Substitutions in a minibinder against an HxlR-type domain

The site on this HTH hxlR-type domain-containing protein from Nitrososphaerota poses a mixed chemical problem. A binder must cover aliphatic and aromatic side chains spread over several helices while accommodating the charges and loop backbone beside them.

Target sequence: MTDIDYVRPFLNRISRFCAKKWNFQVLWELRNHKKMRYGQIQESLKGISPSTLSEVLKSLQKQGLIKRTKQGKVPPYKVEYSITKSGTELIVASSALVKWAMRNKA

Starting binder, an 81-residue minibinder with three helices: SLTKEEILELITILTELLLGVKTVKKQINIDDKKEKKKLVKQFSKAFFELLKENGFELSDEDKKEIKDAVEEAIFIFLNAQ

Computed backbone of the complex, before any changes:
Amino acid sequence: MTDIDYVRPFLNRISRFCAKKWNFQVLWELRNHKKMRYGQIQESLKGISPSTLSEVLKSLQKQGLIKRTKQGKVPPYKVEYSITKSGTELIVASSALVKWAMRNKA
Amino acid sequence: SLTKEEILELITILTELLLGVKTVKKQINIDDKKEKKKLVKQFSKAFFELLKENGFELSDEDKKEIKDAVEEAIFIFLNAQ
Repeated sequence: MTDIDYVRPFLNRISRFCAKKWNFQVLWELRNHKKMRYGQIQESLKGISPSTLSEVLKSLQKQGLIKRTKQGKVPPYKVEYSITKSGTELIVASSALVKWAMRNKA
Repeated sequence: SLTKEEILELITILTELLLGVKTVKKQINIDDKKEKKKLVKQFSKAFFELLKENGFELSDEDKKEIKDAVEEAIFIFLNAQ
């Protein structure tokens, strides 16, 4: 009997790259604030470095969880980030674990 | 009870698992209940394997509650459009 192992292709990736702690926090901020510029996100997330925030934003955009939009017709253009439907769905799906964790905080 | 760092780690692992679910979702028949149940169990097992690898020591009661929450998250995300 052959079982499809849907998880195996991702296990090594997850175990090797456990430093993505800011992904959820960025999504959470954008879920609550609709649209934010880079500096607003950085101010909301104490301790995030500019290089880390840039990396997180690029990754979340590539995965379709946020979108980056340029505003205005004349430089300097205003760049804003917002959560997508897919990003919102991830936040909603996570709610039970988030609530459990908050009830069990030291 | 959990430290802030432990909470962040739990949520980080779940986030990465849900990204994996997003990728696999494109490859399965979403109307096949057997396939969905299999995927939920596999990702739930993977979640706990990662917790163990990261040195989490949890009571049996906490493990059960976390398992319920994680399986709910996977199931909700599979059914989202």

All structures and binding outcomes here are computed, and none is measured. Substitutions are always in the binder, and each mutant is made from and compared with the parent, the best design so far.

From what the model says, E35->Y/E49->M likely diminishes binding greatly. Both helix 2 glutamates only graze the target, at Y6 and L11 respectively. With these charges replaced by more hydrophobic groups, no reliable complex is predicted, which such marginal contacts do not explain.

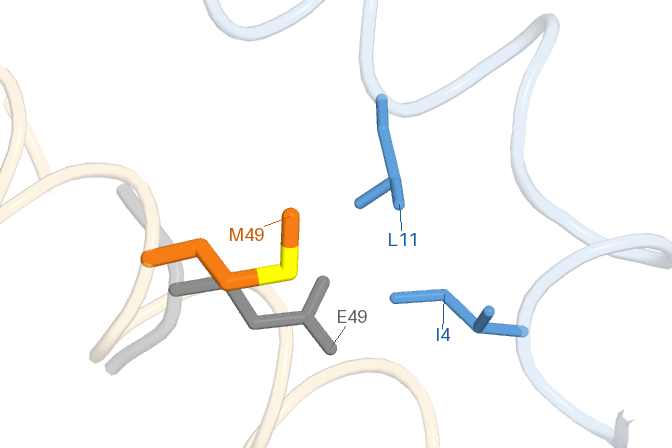
E49->M beside target I4 and L11, with the old side chain gray, the new one orange and target residues blue. The close-ups each come from a single predicted structure, whose polar contacts are dashed; the discussion ignores those that don't recur across predictions.

According to the prediction, I28->L/F43->R/D62->N binds far worse than the parent. Binder I28 brushes target Y6, F43 rests on target V7, and D62 lies against target W100. The mutant cannot be placed with confidence. A charge facing valine is a plausible cause, though the substitutions are not separated.

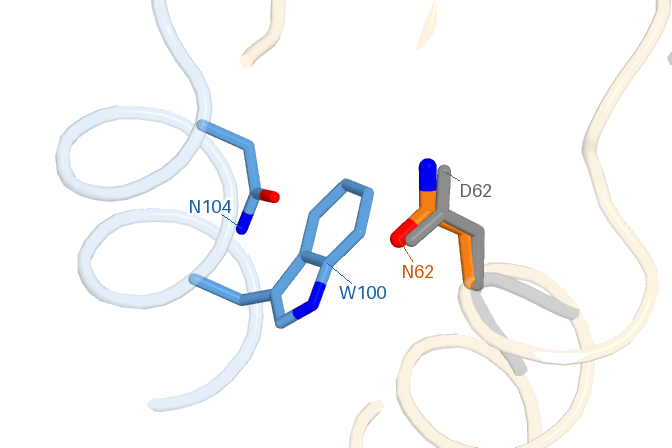
D62->N, overlaid on the parent's pose, with target W100 and N104.

For Q42->N/E53->S, predicted affinity is similar to the parent's. The shorter amide gives up a hydrogen bond to the backbone of target I4 and contact with target V7, while position 53 has no lasting contact in either form. New contacts elsewhere, including binder T12 with target F17, may compensate. The parent is retained.

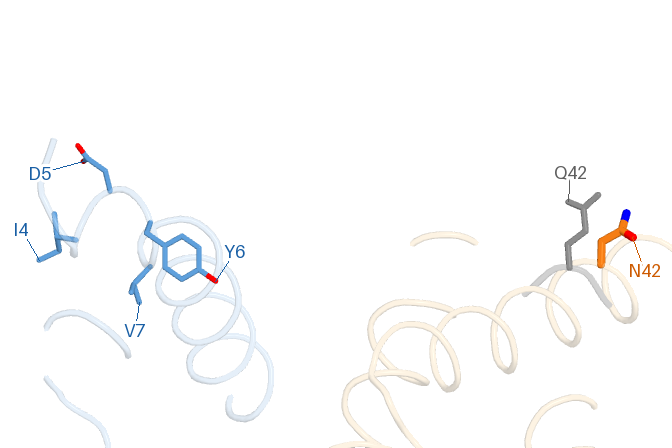
Q42->N near target I4, D5, Y6 and V7.

E35->D/F43->D/F77->L sharply loosens the modelled grip, leaving no dependable pose. Besides shortening the peripheral E35, it removes the rings that cover target V7 (binder F43) and target E89, L90 and A93 (binder F77). Burying a charge at position 43 may again be costly.

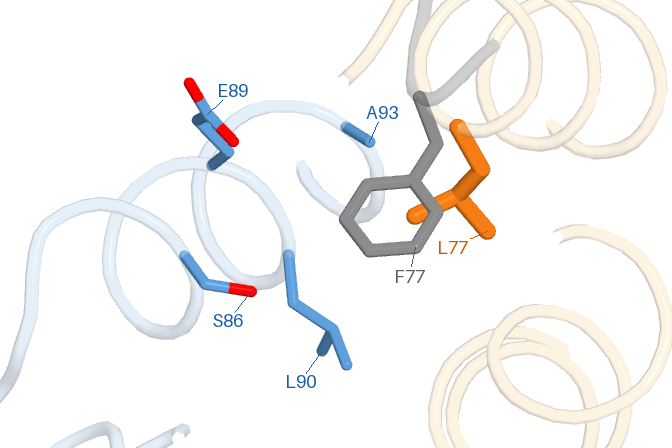
F77->L, overlaid on the parent's pose, with target S86, E89, L90 and A93.

The model suggests that L39->W/A46->M greatly diminishes binding. The original residues touch target Y6 and V7 respectively, but neither larger replacement keeps a stable contact. The binder shifts, and its L2 loses backbone hydrogen bonds to target N104 and A106. This face of helix 2 may lack room for added bulk.

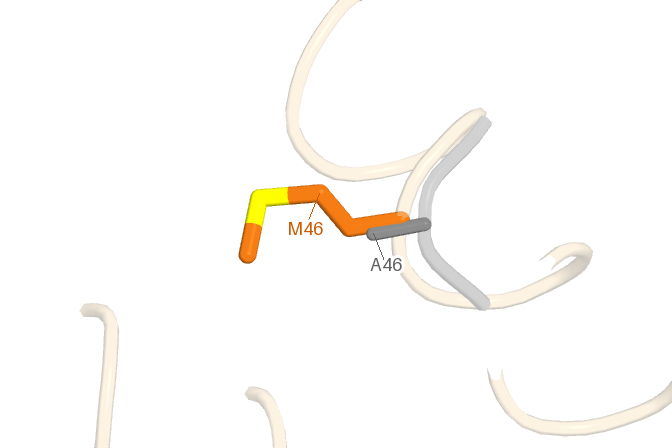
A46->M, with the parent overlaid on the mutant's pose.

L17->A/A46->F is predicted to bind far worse than the parent and has no well-defined placement. Binder L17 only skims target I14, while A46 sits against target V7. A ring could crowd that spot, and trimming the leucine could weaken the binder's own core.

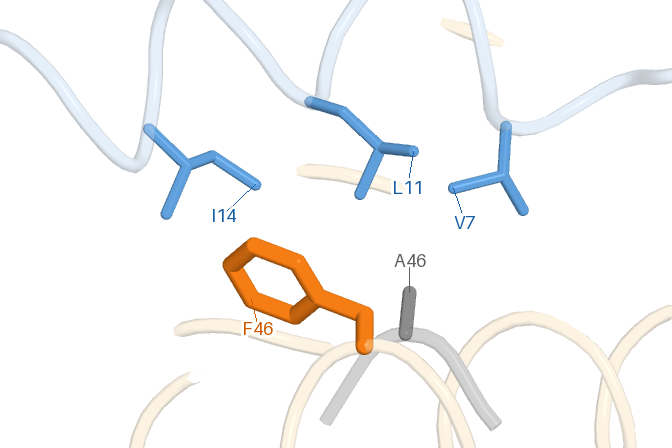
A46->F, overlaid on the parent's pose, with target V7, L11 and I14.

With D62->Q/E72->Y/F77->L, computed affinity is about unchanged. Binder Q62 still meets target W100, Y72 makes fuller contact with target A96, and L77 keeps target E89 and A93 but loses L90. Gains and losses may cancel, and the substitutions are not kept.

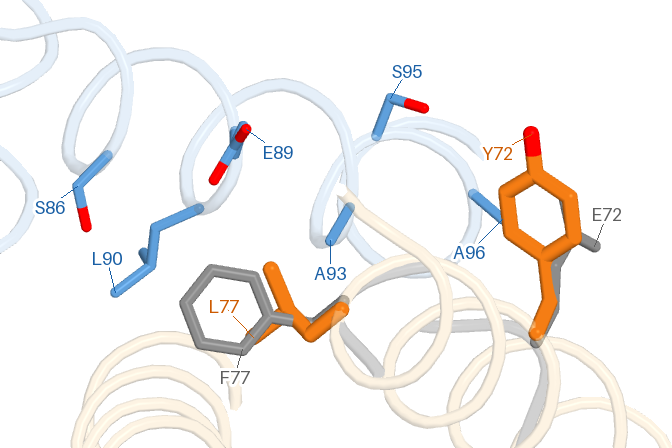
F77->L and E72->Y with target S86, E89, L90, A93, S95 and A96.

L50->M/Q81->S tightens the predicted grip. Methionine gives up the leucine's contact with target I14, and the terminal serine keeps a backbone hydrogen bond to target E89 but not K85. Binder T12 gains target F17, while binder E16 loses target I14. These contacts do not readily explain the improvement. This mutant becomes the parent.

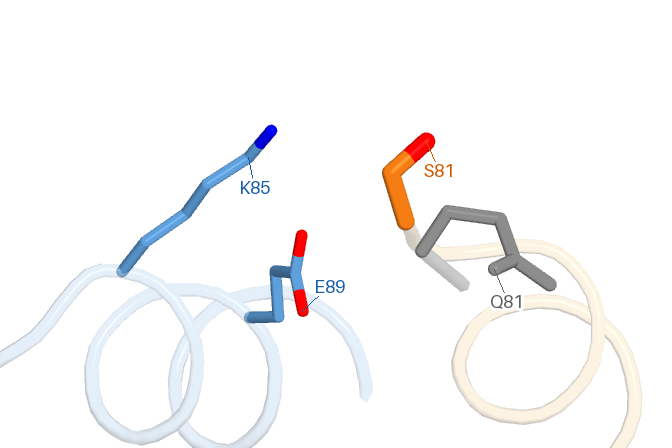
Q81->S beside target K85 and E89.

By the model's account, L2->F/T12->N likely weakens binding severely. Binder F2 preserves the leucine's contacts, including those with target W100 and N104. Binder N12 trades packing against target F17 and K20 for hydrogen bonds to the backbone of target K21, N23 and F24. Binder V70 loses target L97, but nothing clearly accounts for so large a drop.

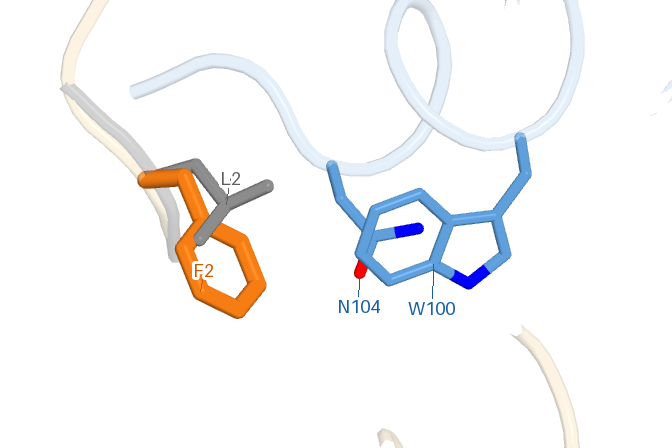
L2->F near target W100 and N104, with the parent overlaid on the mutant's pose.

The prediction has I11->L/L14->G/I66->L binding far worse than the parent. Binder L11 retains target F24 and V98, but glycine removes the side chain covering target S94 and L97, and binder L66 also loses target L97. Binder E65 no longer hydrogen-bonds to target W100. Glycine may both leave a cavity and destabilize helix 1.

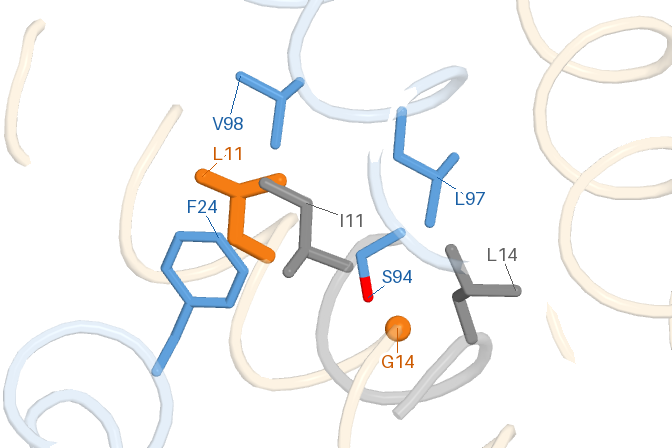
I11->L and L14->G with target F24, S94, L97 and V98.

For E16->D/K22->E/F47->I, expected affinity is far lower, and no reliable pose emerges. In the parent, E16 forms a salt bridge with target K20, K22 hydrogen-bonds to the backbone of target Q63, and F47 grazes target L97. Aspartate has less reach and glutamate cannot replace lysine as a donor, so both polar links may suffer.

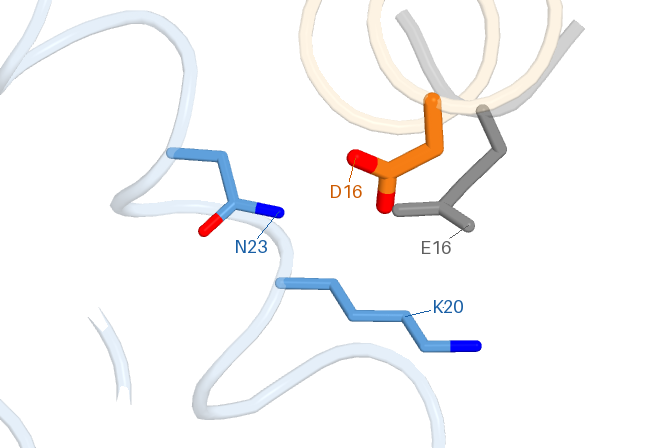
E16->D, overlaid on the parent's pose, with target K20 and N23.

L14->K/E65->R greatly loosens the computed grip and leaves the binding mode uncertain. Lysine would bring charge to the spot where leucine covers target S94 and L97, and arginine cannot accept the hydrogen bond that E65 makes with target W100. Either could be responsible.

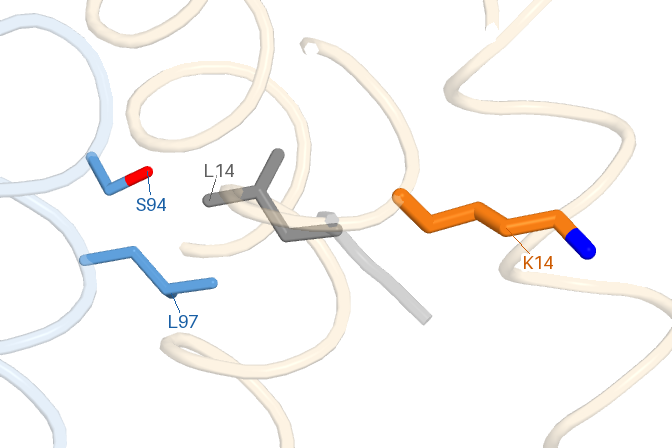
L14->K, overlaid on the parent's pose, with target S94 and L97.

The model indicates that L2->F/I66->L/A73->S likely diminishes binding greatly. Binder F2 and L66 keep their partners, and S73 adds a hydrogen bond to the backbone of target A93. However, binder T15 loses target L90, and binder A69 and V70 lose target L97. The polar gain apparently does not repay the lost nonpolar packing.

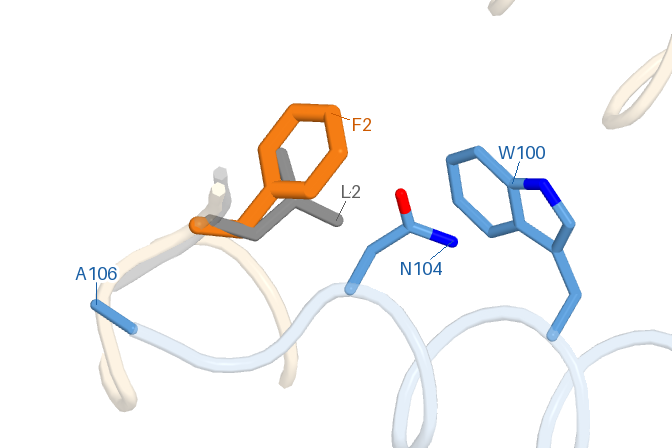
L2->F with target W100, N104 and A106.

L2->N/A73->Q is expected to bind far worse than the parent, and its placement is unresolved. Asparagine withdraws a hydrophobic partner from target W100, while glutamine adds polar bulk where alanine just reaches target A93. Both are plausible liabilities.

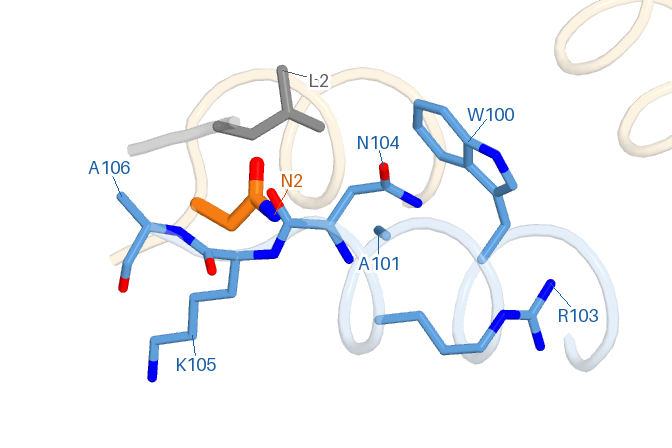
L2->N, overlaid on the parent's pose, with target W100, A101 and R103 through A106.

With L10->I/I76->V, predicted affinity is lower. Binder I10 settles against target L97, where leucine only brushed target L97 and W100, and V76 still meets target A93. The contacts leave the decline unexplained.

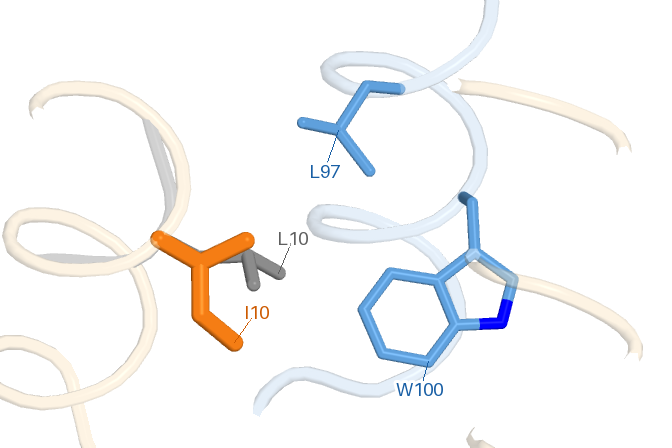
L10->I near target L97 and W100, with the parent overlaid on the mutant's pose.

I7->V/T12->N/L19->I tightens the modelled grip. Binder V7 keeps target A101 and K105, and I19 adds target I14 to its contacts with target Q63 and L65. Binder N12 loses target F17 but stays against K20 and K21, hydrogen-bonding to target Q25 and the backbone of K21, N23 and F24. An amide, both donor and acceptor, suits exposed backbone. Yet T12->N also appears in the much poorer mutant with L2->F, so any benefit seems to depend on context. All three substitutions pass into the new parent.

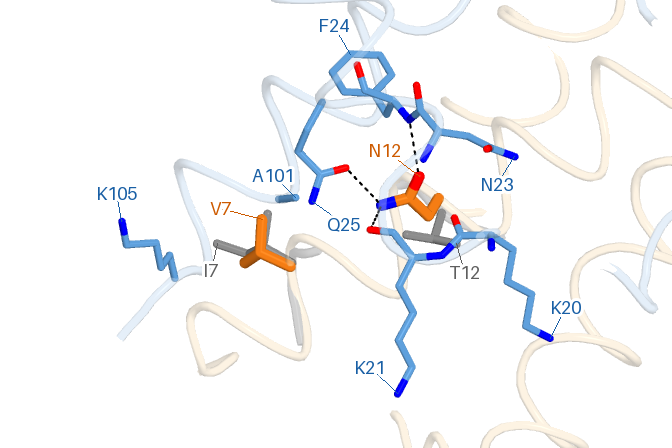
T12->N and I7->V near target K20, K21, N23, F24, Q25, A101 and K105, with the previous parent overlaid on the mutant's pose.

From what the model says, L14->I/I19->T/A80->K likely weakens binding severely, with no credible pose. Isoleucine changes the shape presented to target S94 and L97, threonine puts a hydroxyl near target I14 and L65, and lysine replaces the methyl group against target E89. Disturbed helix 1 packing may outweigh any charge attraction.

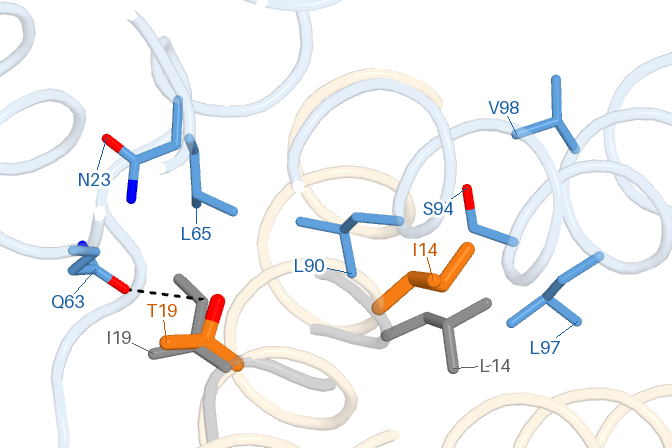
I19->T and L14->I, overlaid on the parent's pose, with target N23, Q63, L65, L90, S94, L97 and V98.

According to the prediction, L2->F/T23->Q binds about as well as the parent. Binder F2 retains target W100 and its backbone hydrogen bonds while adding packing against target N104. The longer Q23 rests on target F10 and hydrogen-bonds to target Q63, both barely within threonine's reach. The extra contacts bring no clear advantage, and the parent stands.

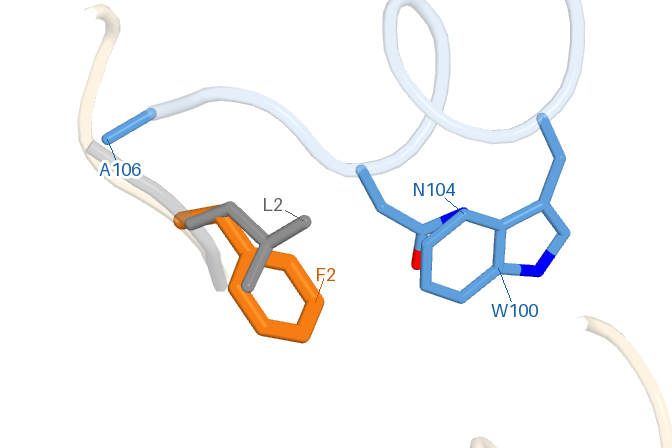
L2->F beside target W100, N104 and A106.

The best design overall carries I7->V/T12->N/L19->I/L50->M/Q81->S. It is predicted to bind far better than the starting binder, and its interface is modelled with confidence.

Final sequence: SLTKEEVLELINILTELLIGVKTVKKQINIDDKKEKKKLVKQFSKAFFEMLKENGFELSDEDKKEIKDAVEEAIFIFLNAS

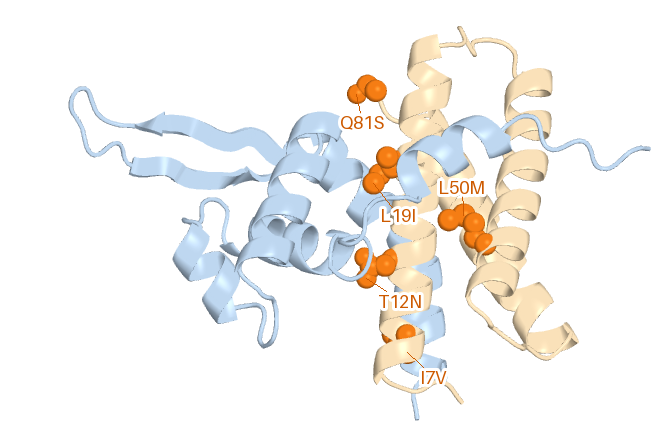
The final complex, with the target pale blue, the binder pale orange and side chains that differ from the start as orange spheres.

The predictions favor close hydrophobic coverage of the target helix that runs through L90, A93, L97, V98 and W100. Binder I11, L14, T15 and L18 supply it from helix 1, and I66, A69, V70, I76 and F77 from helix 3, with leucine apparently tolerated at 77. A hydrophobic residue at binder position 2 covers target W100 while its backbone pairs with the target's C-terminus. Polar links surround this core: binder N12 to the target backbone around K21 to F24, binder K22 to target Q63, and binder E65 to target W100. N12 is favored together with aliphatic V7 and I19, and M50 together with S81.

The predictions disfavor mutants that replace binder L14, put charge at 43, enlarge A46, make A73 polar, or reverse the charge at 22 or 65. Each of these is tested only alongside other substitutions, so individual blame remains an inference. Added hydrogen bonds do not reliably improve predicted binding, particularly when packing on target L97 is lost.